The surface this binder covered on bacterial D-aminoacyl-tRNA deacylase was a stretch of beta sheet, with one exposed strand edge and several loops around its rim. The binder, a 90-residue miniprotein, laid its first helix across that sheet and paired its fourth strand with the edge. All structures and binding effects described here were computed, and none were measured.

The target sequence: MIVVAQRVSRASVTVDGERVGAIEHGLCLLVCALDDDLEPDVEWLADKLVDLRLFADEEGLSNRSLLDVGGSALVVPQFTLAADWRKGRRPSFTRSAEPARARQLVDCLSARLGQRGVSVAAGRFGAMMALELLNDGPFTLVLDSRQSPTRRAATGGPAEPELSP

The starting binder: GEHPSLEKIAALEFKKAILEIIKKSGIKLKAVEQREFGKNKVALILYLEFEGRSYLDFIIYDKKNPNKIRYIIFNPSKNFDVDEYLKSLE

Modelled complex:
């Protein structure tokens, strides 16, 4: 899962002139689910977003977490990848997850953030959305769940020694 | 200043992040365009192709309030006119 996180003083998502999600101070999260994503990867990302010290303390230093500031998260699916492209009935070489799977993974992210005590608002999965935000900084961060310790160990760890008889 | 590329502009940082998603997801980037419109507005326009379908990503900011970003994903019709659309956003 790839997440573009922006620290915001406010953000909102509109679909067909209706505001479907909004936050004040917190993180605006643009989320892209990939075809090899697993729920543990998504939970690792959620925990990372909650625990990172992205917010200023009383001295102006980035020493506060999202929870420390009582911030909210706005979860916005990257709907370009979630559109009805699968109904084209041809082989896909894209790395994006299928729409039903992408929805499950995005809901997993939102649920984990909520379990950690974050107030969560969301966009509308599968809809064309207009996002408006006021970046607080500017501060933009890209996170990739394939950088998790579990995923790195599976792909780039030392070779496992064979068991001796 | 005529060197906005030398300053940290929230919309330019967001564009870089979106391009990283596009690259990692296998979406084809056809073109990137920058247009000025209205009094002080800038549109960064990403022309995308995915599974034979065309999409436009608009990243819009005001030069006088560059931390305010609008991000609009659009599936254009055959006769879509970018200039008319941007005028509607003034």

In each round, a script mutated the best design so far, the template, and the variant was compared with it. Every mutation was in the binder.

Consider the first round, Lys8Trp, Lys24Trp, Asp57Glu and Phe74Asn, which together improved predicted binding. On the helix, Trp24 gave up the lysine's salt bridge to the target's Asp144 but lay against Ile2 and Arg146. The loop residue Asn74 made a hydrogen bond to the target's Thr80, where phenylalanine had found no steady partner. Glu57 only grazed the target, and Trp8 lost the lysine's contact with it. No single mutation could claim the gain, and all four entered the template.

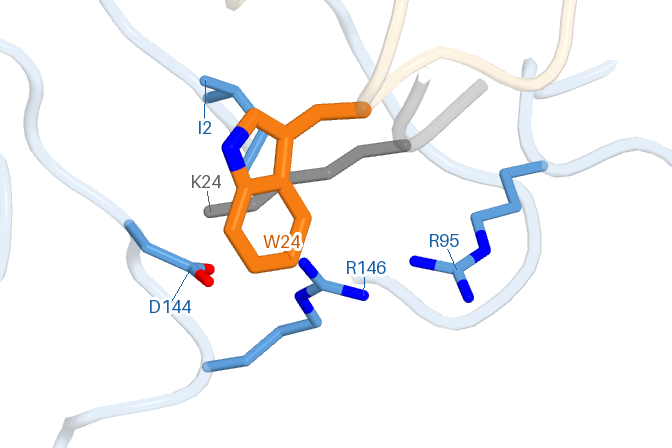
Lys24Trp, with the old side chain in gray, the new one in orange, and the target's Ile2, Arg95, Asp144 and Arg146 in blue. Here and below, any dashes link polar atoms that lie close in one sampled model; only those that persist from model to model count as bonds in the text.

With Ala10Ser, the modelled interaction was undermined. The helix's alanine had nestled against the target's Asn135 and Pro138, whereas serine only brushed Asn135. A methyl group probably suited this close approach better than a hydroxyl that found no hydrogen bond across the interface. The template kept Ala10.

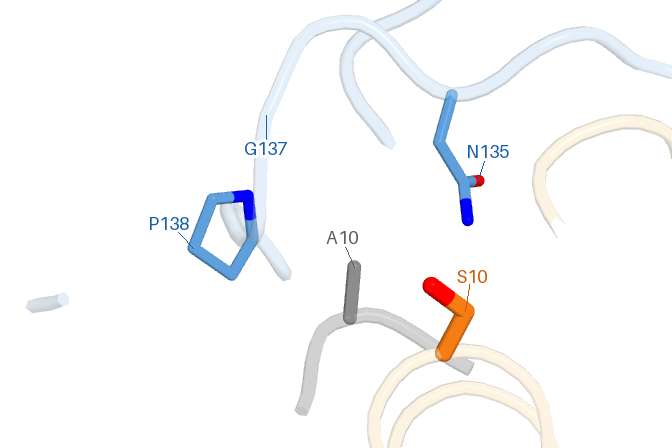
Ala10Ser beside the target's Asn135, Gly137 and Pro138.

When Ala10Pro, Phe14Trp, Arg70Lys and Tyr71Trp were made together, the binder was predicted to bind worse. Pro10, a poor fit for most helices, lost steady contact, and Trp14 lost the phenylalanine's packing against the target's Leu30 and Leu133. On the fourth strand, Lys70 touched the target's Glu132 without the arginine's salt bridge, while Trp71 dropped the tyrosine's hydrogen bond to Gln78. Any of these could have contributed, and none was kept.

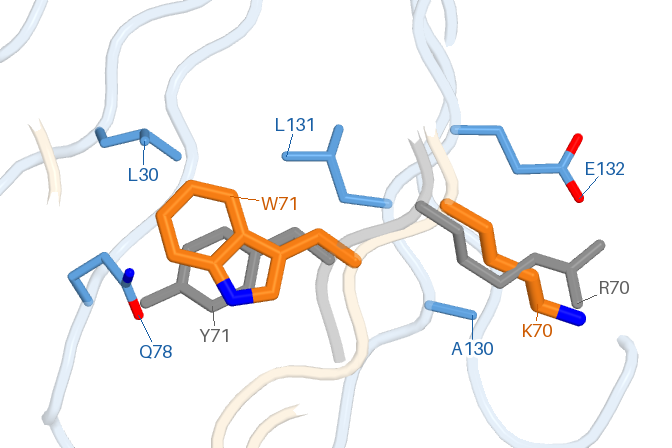
Tyr71Trp and Arg70Lys with the target's Leu30, Gln78, Leu131 and Glu132.

Phe14Gln, Ile22Ala, Glu57Asp and Ile69Leu made predicted binding much weaker. Gln14 hydrogen-bonded to the target's Gln6 but abandoned the two leucines, and Ala22 no longer reached the target's Phe79. Asp57 lost a marginal contact, while Leu69 preserved the isoleucine's contacts. Lost hydrophobic packing along the helix was a plausible cause, and the set was discarded.

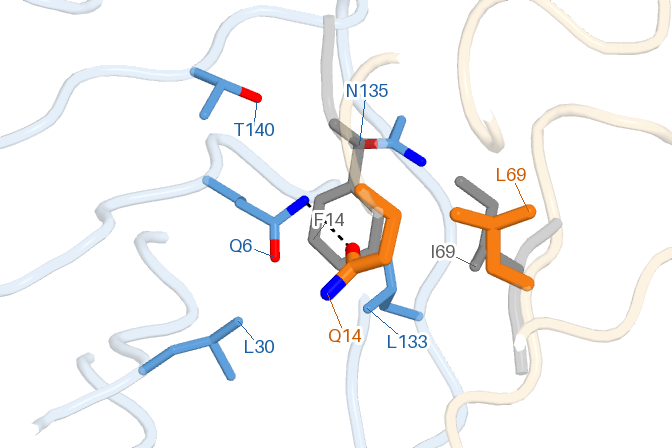
Ile69Leu and Phe14Gln among the target's Gln6, Leu30, Leu133 and Asn135.

The Asn74Val variant appeared, in the model, to bind less strongly than the template. Valine has no polar group to replace the amide's hydrogen bond to the target's Thr80, and it only skimmed Met128. This suggested that the loop benefited from a polar side chain here, and Asn74 stayed.

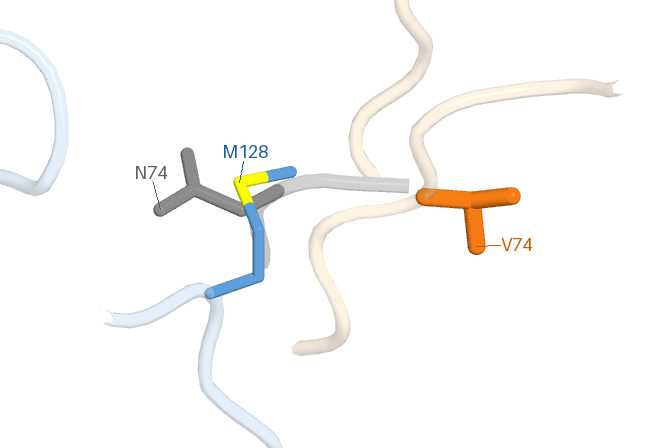
Asn74Val near the target's Met128, with the old binder laid onto the new pose.

Introducing Ser25Trp lowered predicted binding. At this helix position, serine had touched the target's Phe79 while its backbone hydrogen-bonded to Arg95 and Ser96. Tryptophan reached more of the target, including Cys32 and Arg90, but swapped those backbone bonds for one to Arg90. Its bulk may have disturbed a close fit with the target's loop, and serine remained.

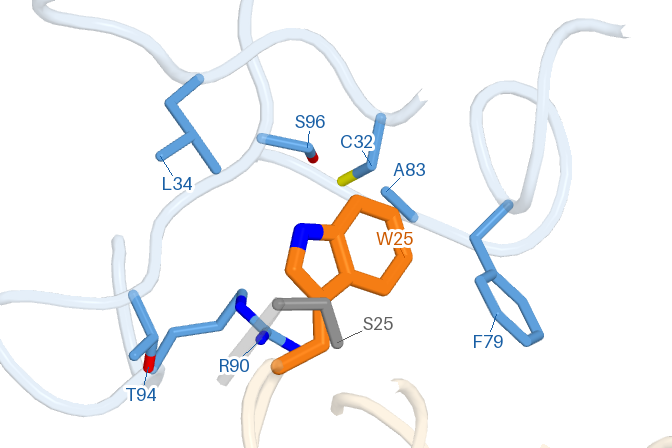
Ser25Trp among the target's Cys32, Phe79, Arg90 and Ser96.

Next came Ile18Val, Tyr55Phe, Tyr71Arg and Asn74Pro, which sharply worsened predicted binding. Arg71 retained the hydrogen bond to the target's Gln78 but lost the packing on Leu30, a residue that the shorter Val18 also hardly reached. Pro74 could not bond to the target's Thr80. Phe55 did settle against the target's Phe79, but uncovering Leu30 from two sides may have cost more. The template was unchanged.

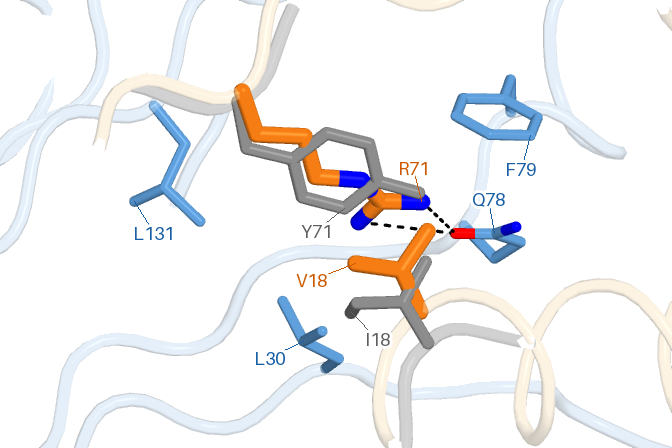
Tyr71Arg and Ile18Val with the target's Leu30, Gln78, Phe79 and Leu131.

With Phe50Met, the modelled interaction was reinforced. On the second strand, phenylalanine had rested against the target's Leu81, Trp85 and Thr94. Methionine kept Leu81 and exchanged the others for Ala82, while the binder's Asn74 also came to touch Leu81. A flexible hydrophobic chain may have fitted this rim better than a rigid ring, although the contacts alone did not make the gain obvious. Met50 joined the template.

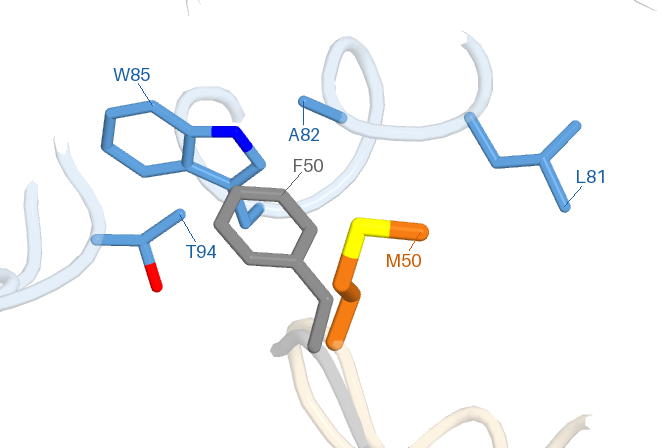
Phe50Met with the target's Leu81, Ala82, Trp85 and Thr94.

Once Ala10Thr, Ile21Val, Gln34His and Asp62Asn were in place, the binder was expected to bind worse. Thr10 lost the alanine's hold on the target's Asn135, Gly137 and Pro138. Val21, one carbon shorter than isoleucine, still met the target's Ile2, Cys32 and Phe79 but missed Val4. Positions 34 and 62 had no steady target contact before or after, making the helix mutations the likelier causes. None was retained.

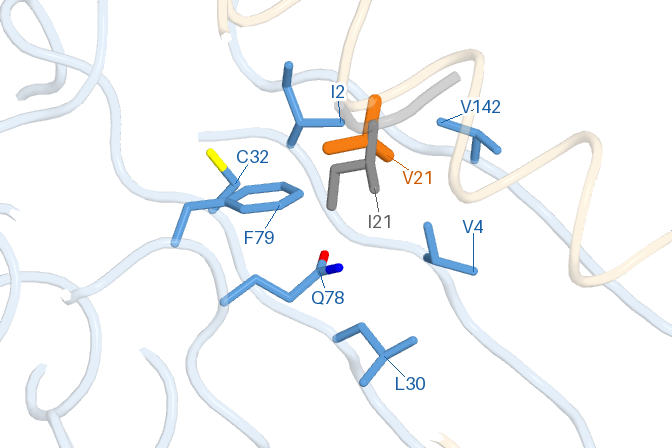
Ile21Val among the target's Ile2, Val4, Cys32 and Phe79.

Lys68Pro, Ile73Leu, Asn74Phe and Pro76Val made computed binding weaker. Phe74 leaned on the target's Met128 in place of hydrogen bonds to Thr80 and the backbone of Ala127. Pro68 removed a positive charge near the target's Arg10, but proline sits poorly in a strand, and its neighbours Asn67 and Arg70 lost a backbone hydrogen bond and a salt bridge, respectively. Leu73 preserved its contacts, and Val76 lost only a faint one. The template stood.

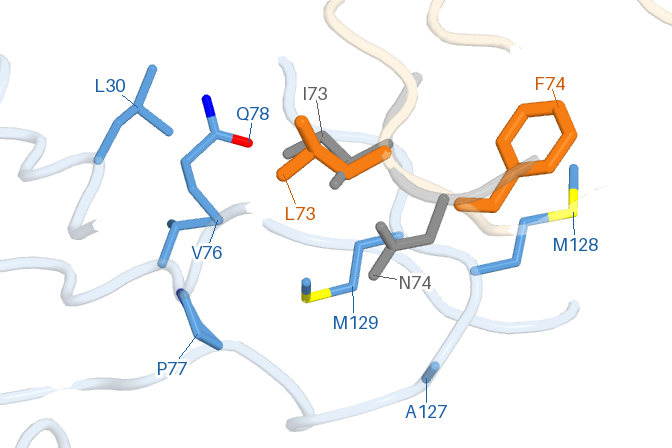
Ile73Leu and Asn74Phe near the target's Gln78, Ala127, Met128 and Met129.

The Tyr71Leu variant was predicted to bind far less strongly than the template. Leucine still touched the target's Leu30 and Leu131 and kept the backbone pairing, but could not hydrogen-bond to Gln78. Arginine had kept that bond while losing Leu30, and tryptophan had done the reverse, though both came with other mutations. Tyrosine probably suited the site because it did both jobs, and it was retained.

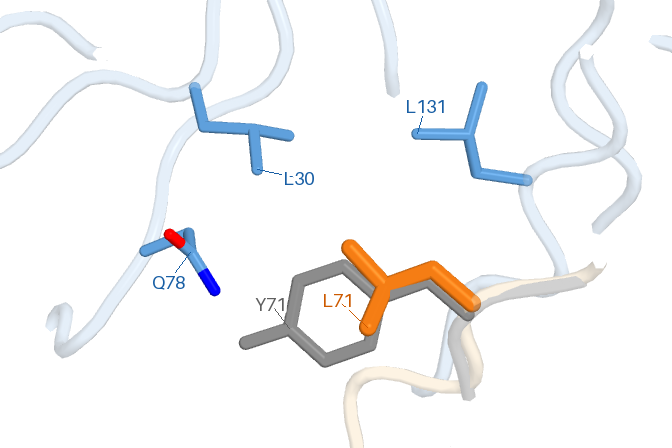
Tyr71Leu with the target's Leu30, Gln78 and Leu131.

Introducing Arg70Ala reduced predicted binding. Arginine had formed a salt bridge with Glu132 on the target's edge strand, which alanine could scarcely reach. With little else changing, the lost charge pair was the likely explanation, and Arg70 stayed.

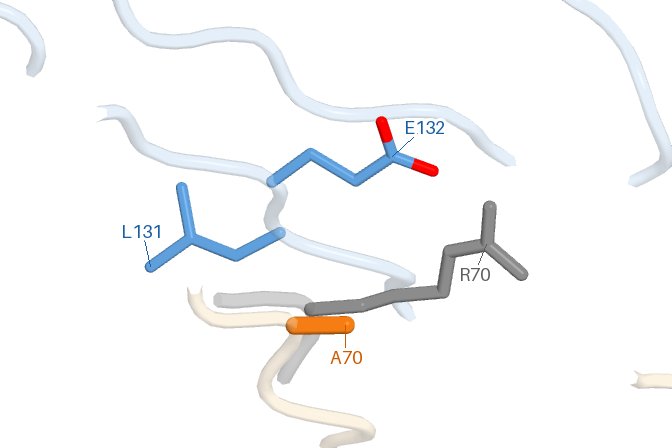
Arg70Ala opposite the target's Leu131 and Glu132.

Then came Ile21Val, Ser25Thr, Ile27His and Ile73Val, which greatly worsened modelled binding. Positions 21, 25 and 27 had all packed against the target's Phe79, and none did afterwards. Val21 held only the target's Ile2, Thr25 lost the backbone bond to Arg95, and Val73 lost the strand pairing with Met129. Individually modest substitutions seemed to have loosened two areas at once, and all were dropped.

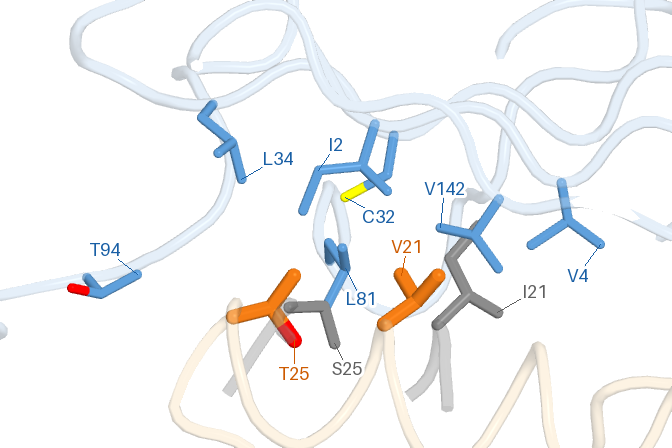
Ile21Val and Ser25Thr near the target's Ile2, Val4, Cys32 and Thr94.

Under Phe14Tyr, Glu20Lys, Ile27Glu and Ile72Phe, the predicted interaction was badly undermined. Tyr14 touched the target's Val4 instead of Leu133, and Glu27 put a charge where isoleucine had covered the target's Phe79. Lys20 and Phe72 kept their contacts with the target's Val142 and Ala130. Bringing polar groups to hydrophobic sites may have been the problem, but no mutation was isolated and none was carried forward.

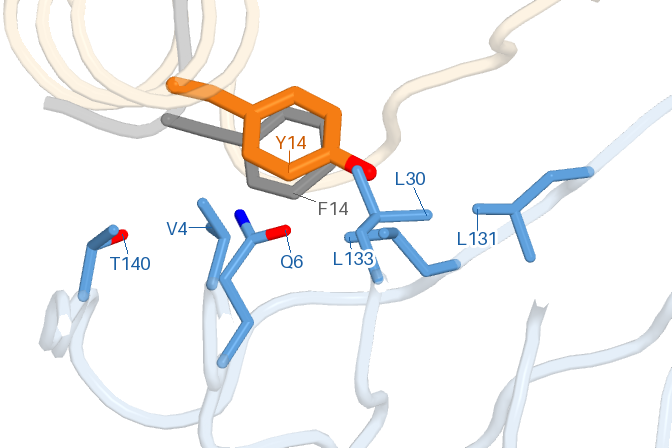
Phe14Tyr among the target's Val4, Gln6, Leu30 and Leu133.

With Glu13Ile, Tyr55Asp, Lys68Ile and Asn75Gln made, the binder was expected to bind about equally well. Ile13 packed against the target's Thr140, and Ile68 removed the like charge near Arg10 while still touching Glu132. Asp55 lost a faint contact, Gln75 stayed on the target's Met128, and the binder's Asn74 lost its bond to Thr80. Gains and losses may have cancelled, or each may have mattered little. The template did not change.

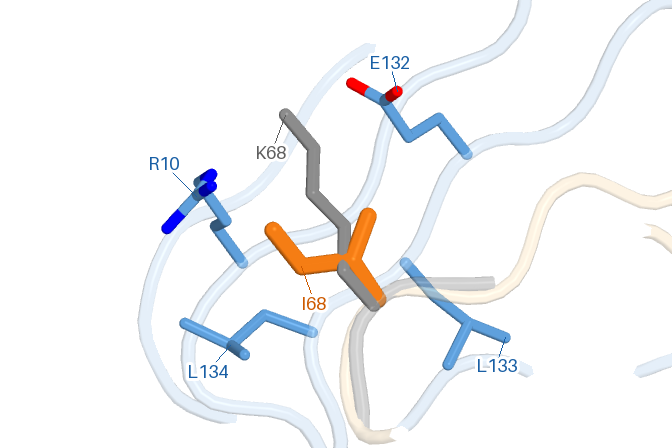
Lys68Ile beside the target's Arg10, Glu132, Leu133 and Leu134.

Ala10Leu made predicted binding weaker. Leucine still met the target's Asn135 and Pro138 but lost Gly137, and the binder's nearby Ile9 and Phe14 each lost a contact. Together with the serine result, this suggested that the site favored a side chain both small and nonpolar. Alanine stayed.

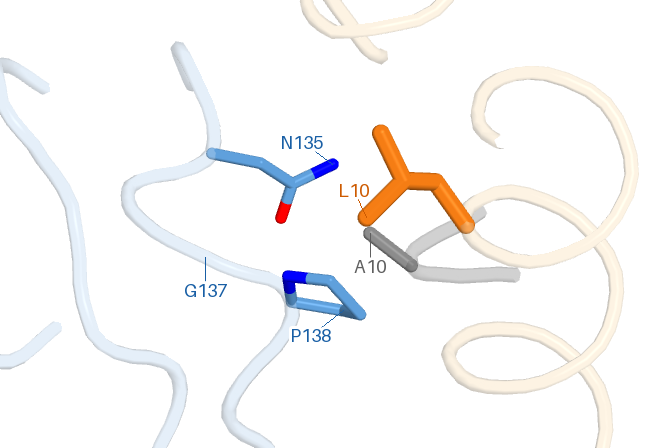
Ala10Leu against the target's Asn135, Gly137 and Pro138.

The Ile69Arg variant appeared to bind far less strongly than the template in the model. Arginine kept the backbone hydrogen bond to the target's Leu133 but lost the side-chain packing on it. The binder's Phe14 also came away from Leu133, and its Leu6 and Ile9 left the target's Pro138. A long, charged side chain had probably disrupted the hydrophobic cluster shared by strand and helix, so Ile69 was kept.

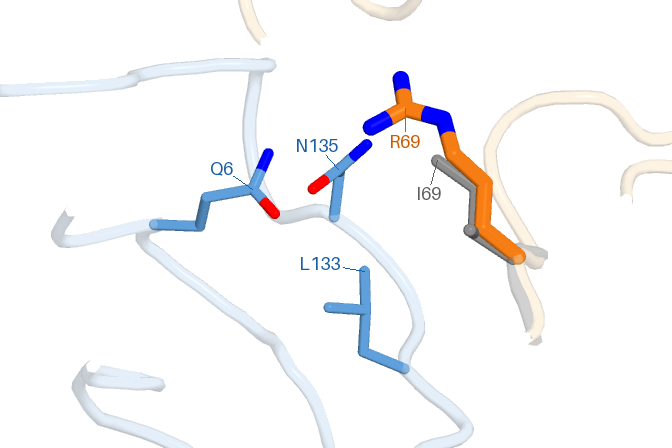
Ile69Arg near the target's Gln6, Leu133 and Asn135.

The best design overall was therefore the template from round eight, carrying Lys8Trp, Lys24Trp, Phe50Met, Asp57Glu and Phe74Asn. Its predicted binding was far better than that of the starting binder, and its interface was modelled with confidence.

The final binder: GEHPSLEWIAALEFKKAILEIIKWSGIKLKAVEQREFGKNKVALILYLEMEGRSYLEFIIYDKKNPNKIRYIINNPSKNFDVDEYLKSLE

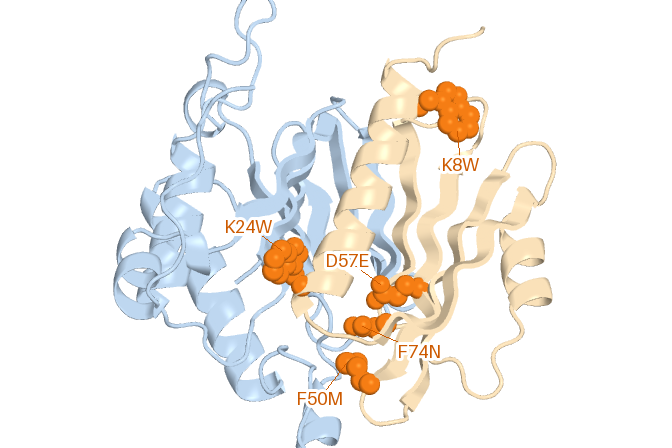
The whole final complex, with the target in pale blue, the binder in pale orange, and side chains that differ from the start as orange spheres.

Against this target, the predictions favored a strand paired with the exposed edge through binder positions 67, 69, 71 and 73. Its side chains mattered too: a hydrophobic residue at 69 against the target's Leu133, arginine at 70 for Glu132, and tyrosine at 71 to cover Leu30 while bonding to Gln78. At the rim, they favored asparagine at 74 near the target's Thr80 and methionine at 50 against Leu81 and Ala82.

Along the helix, they favored alanine at 10 and a small residue at 25, where the binder ran close to the target's loops. Phe14, Ile18, Ile21, Ile22 and the loop's Ile27 covered the hydrophobic patch formed by the target's Ile2, Val4, Leu30, Phe79 and Leu133, although the evidence for them came only from combined mutations. The predictions argued against adding bulk at the close approaches, shortening or charging the side chains on that patch, and trading the polar contacts at 70, 71 and 74 for hydrophobic ones.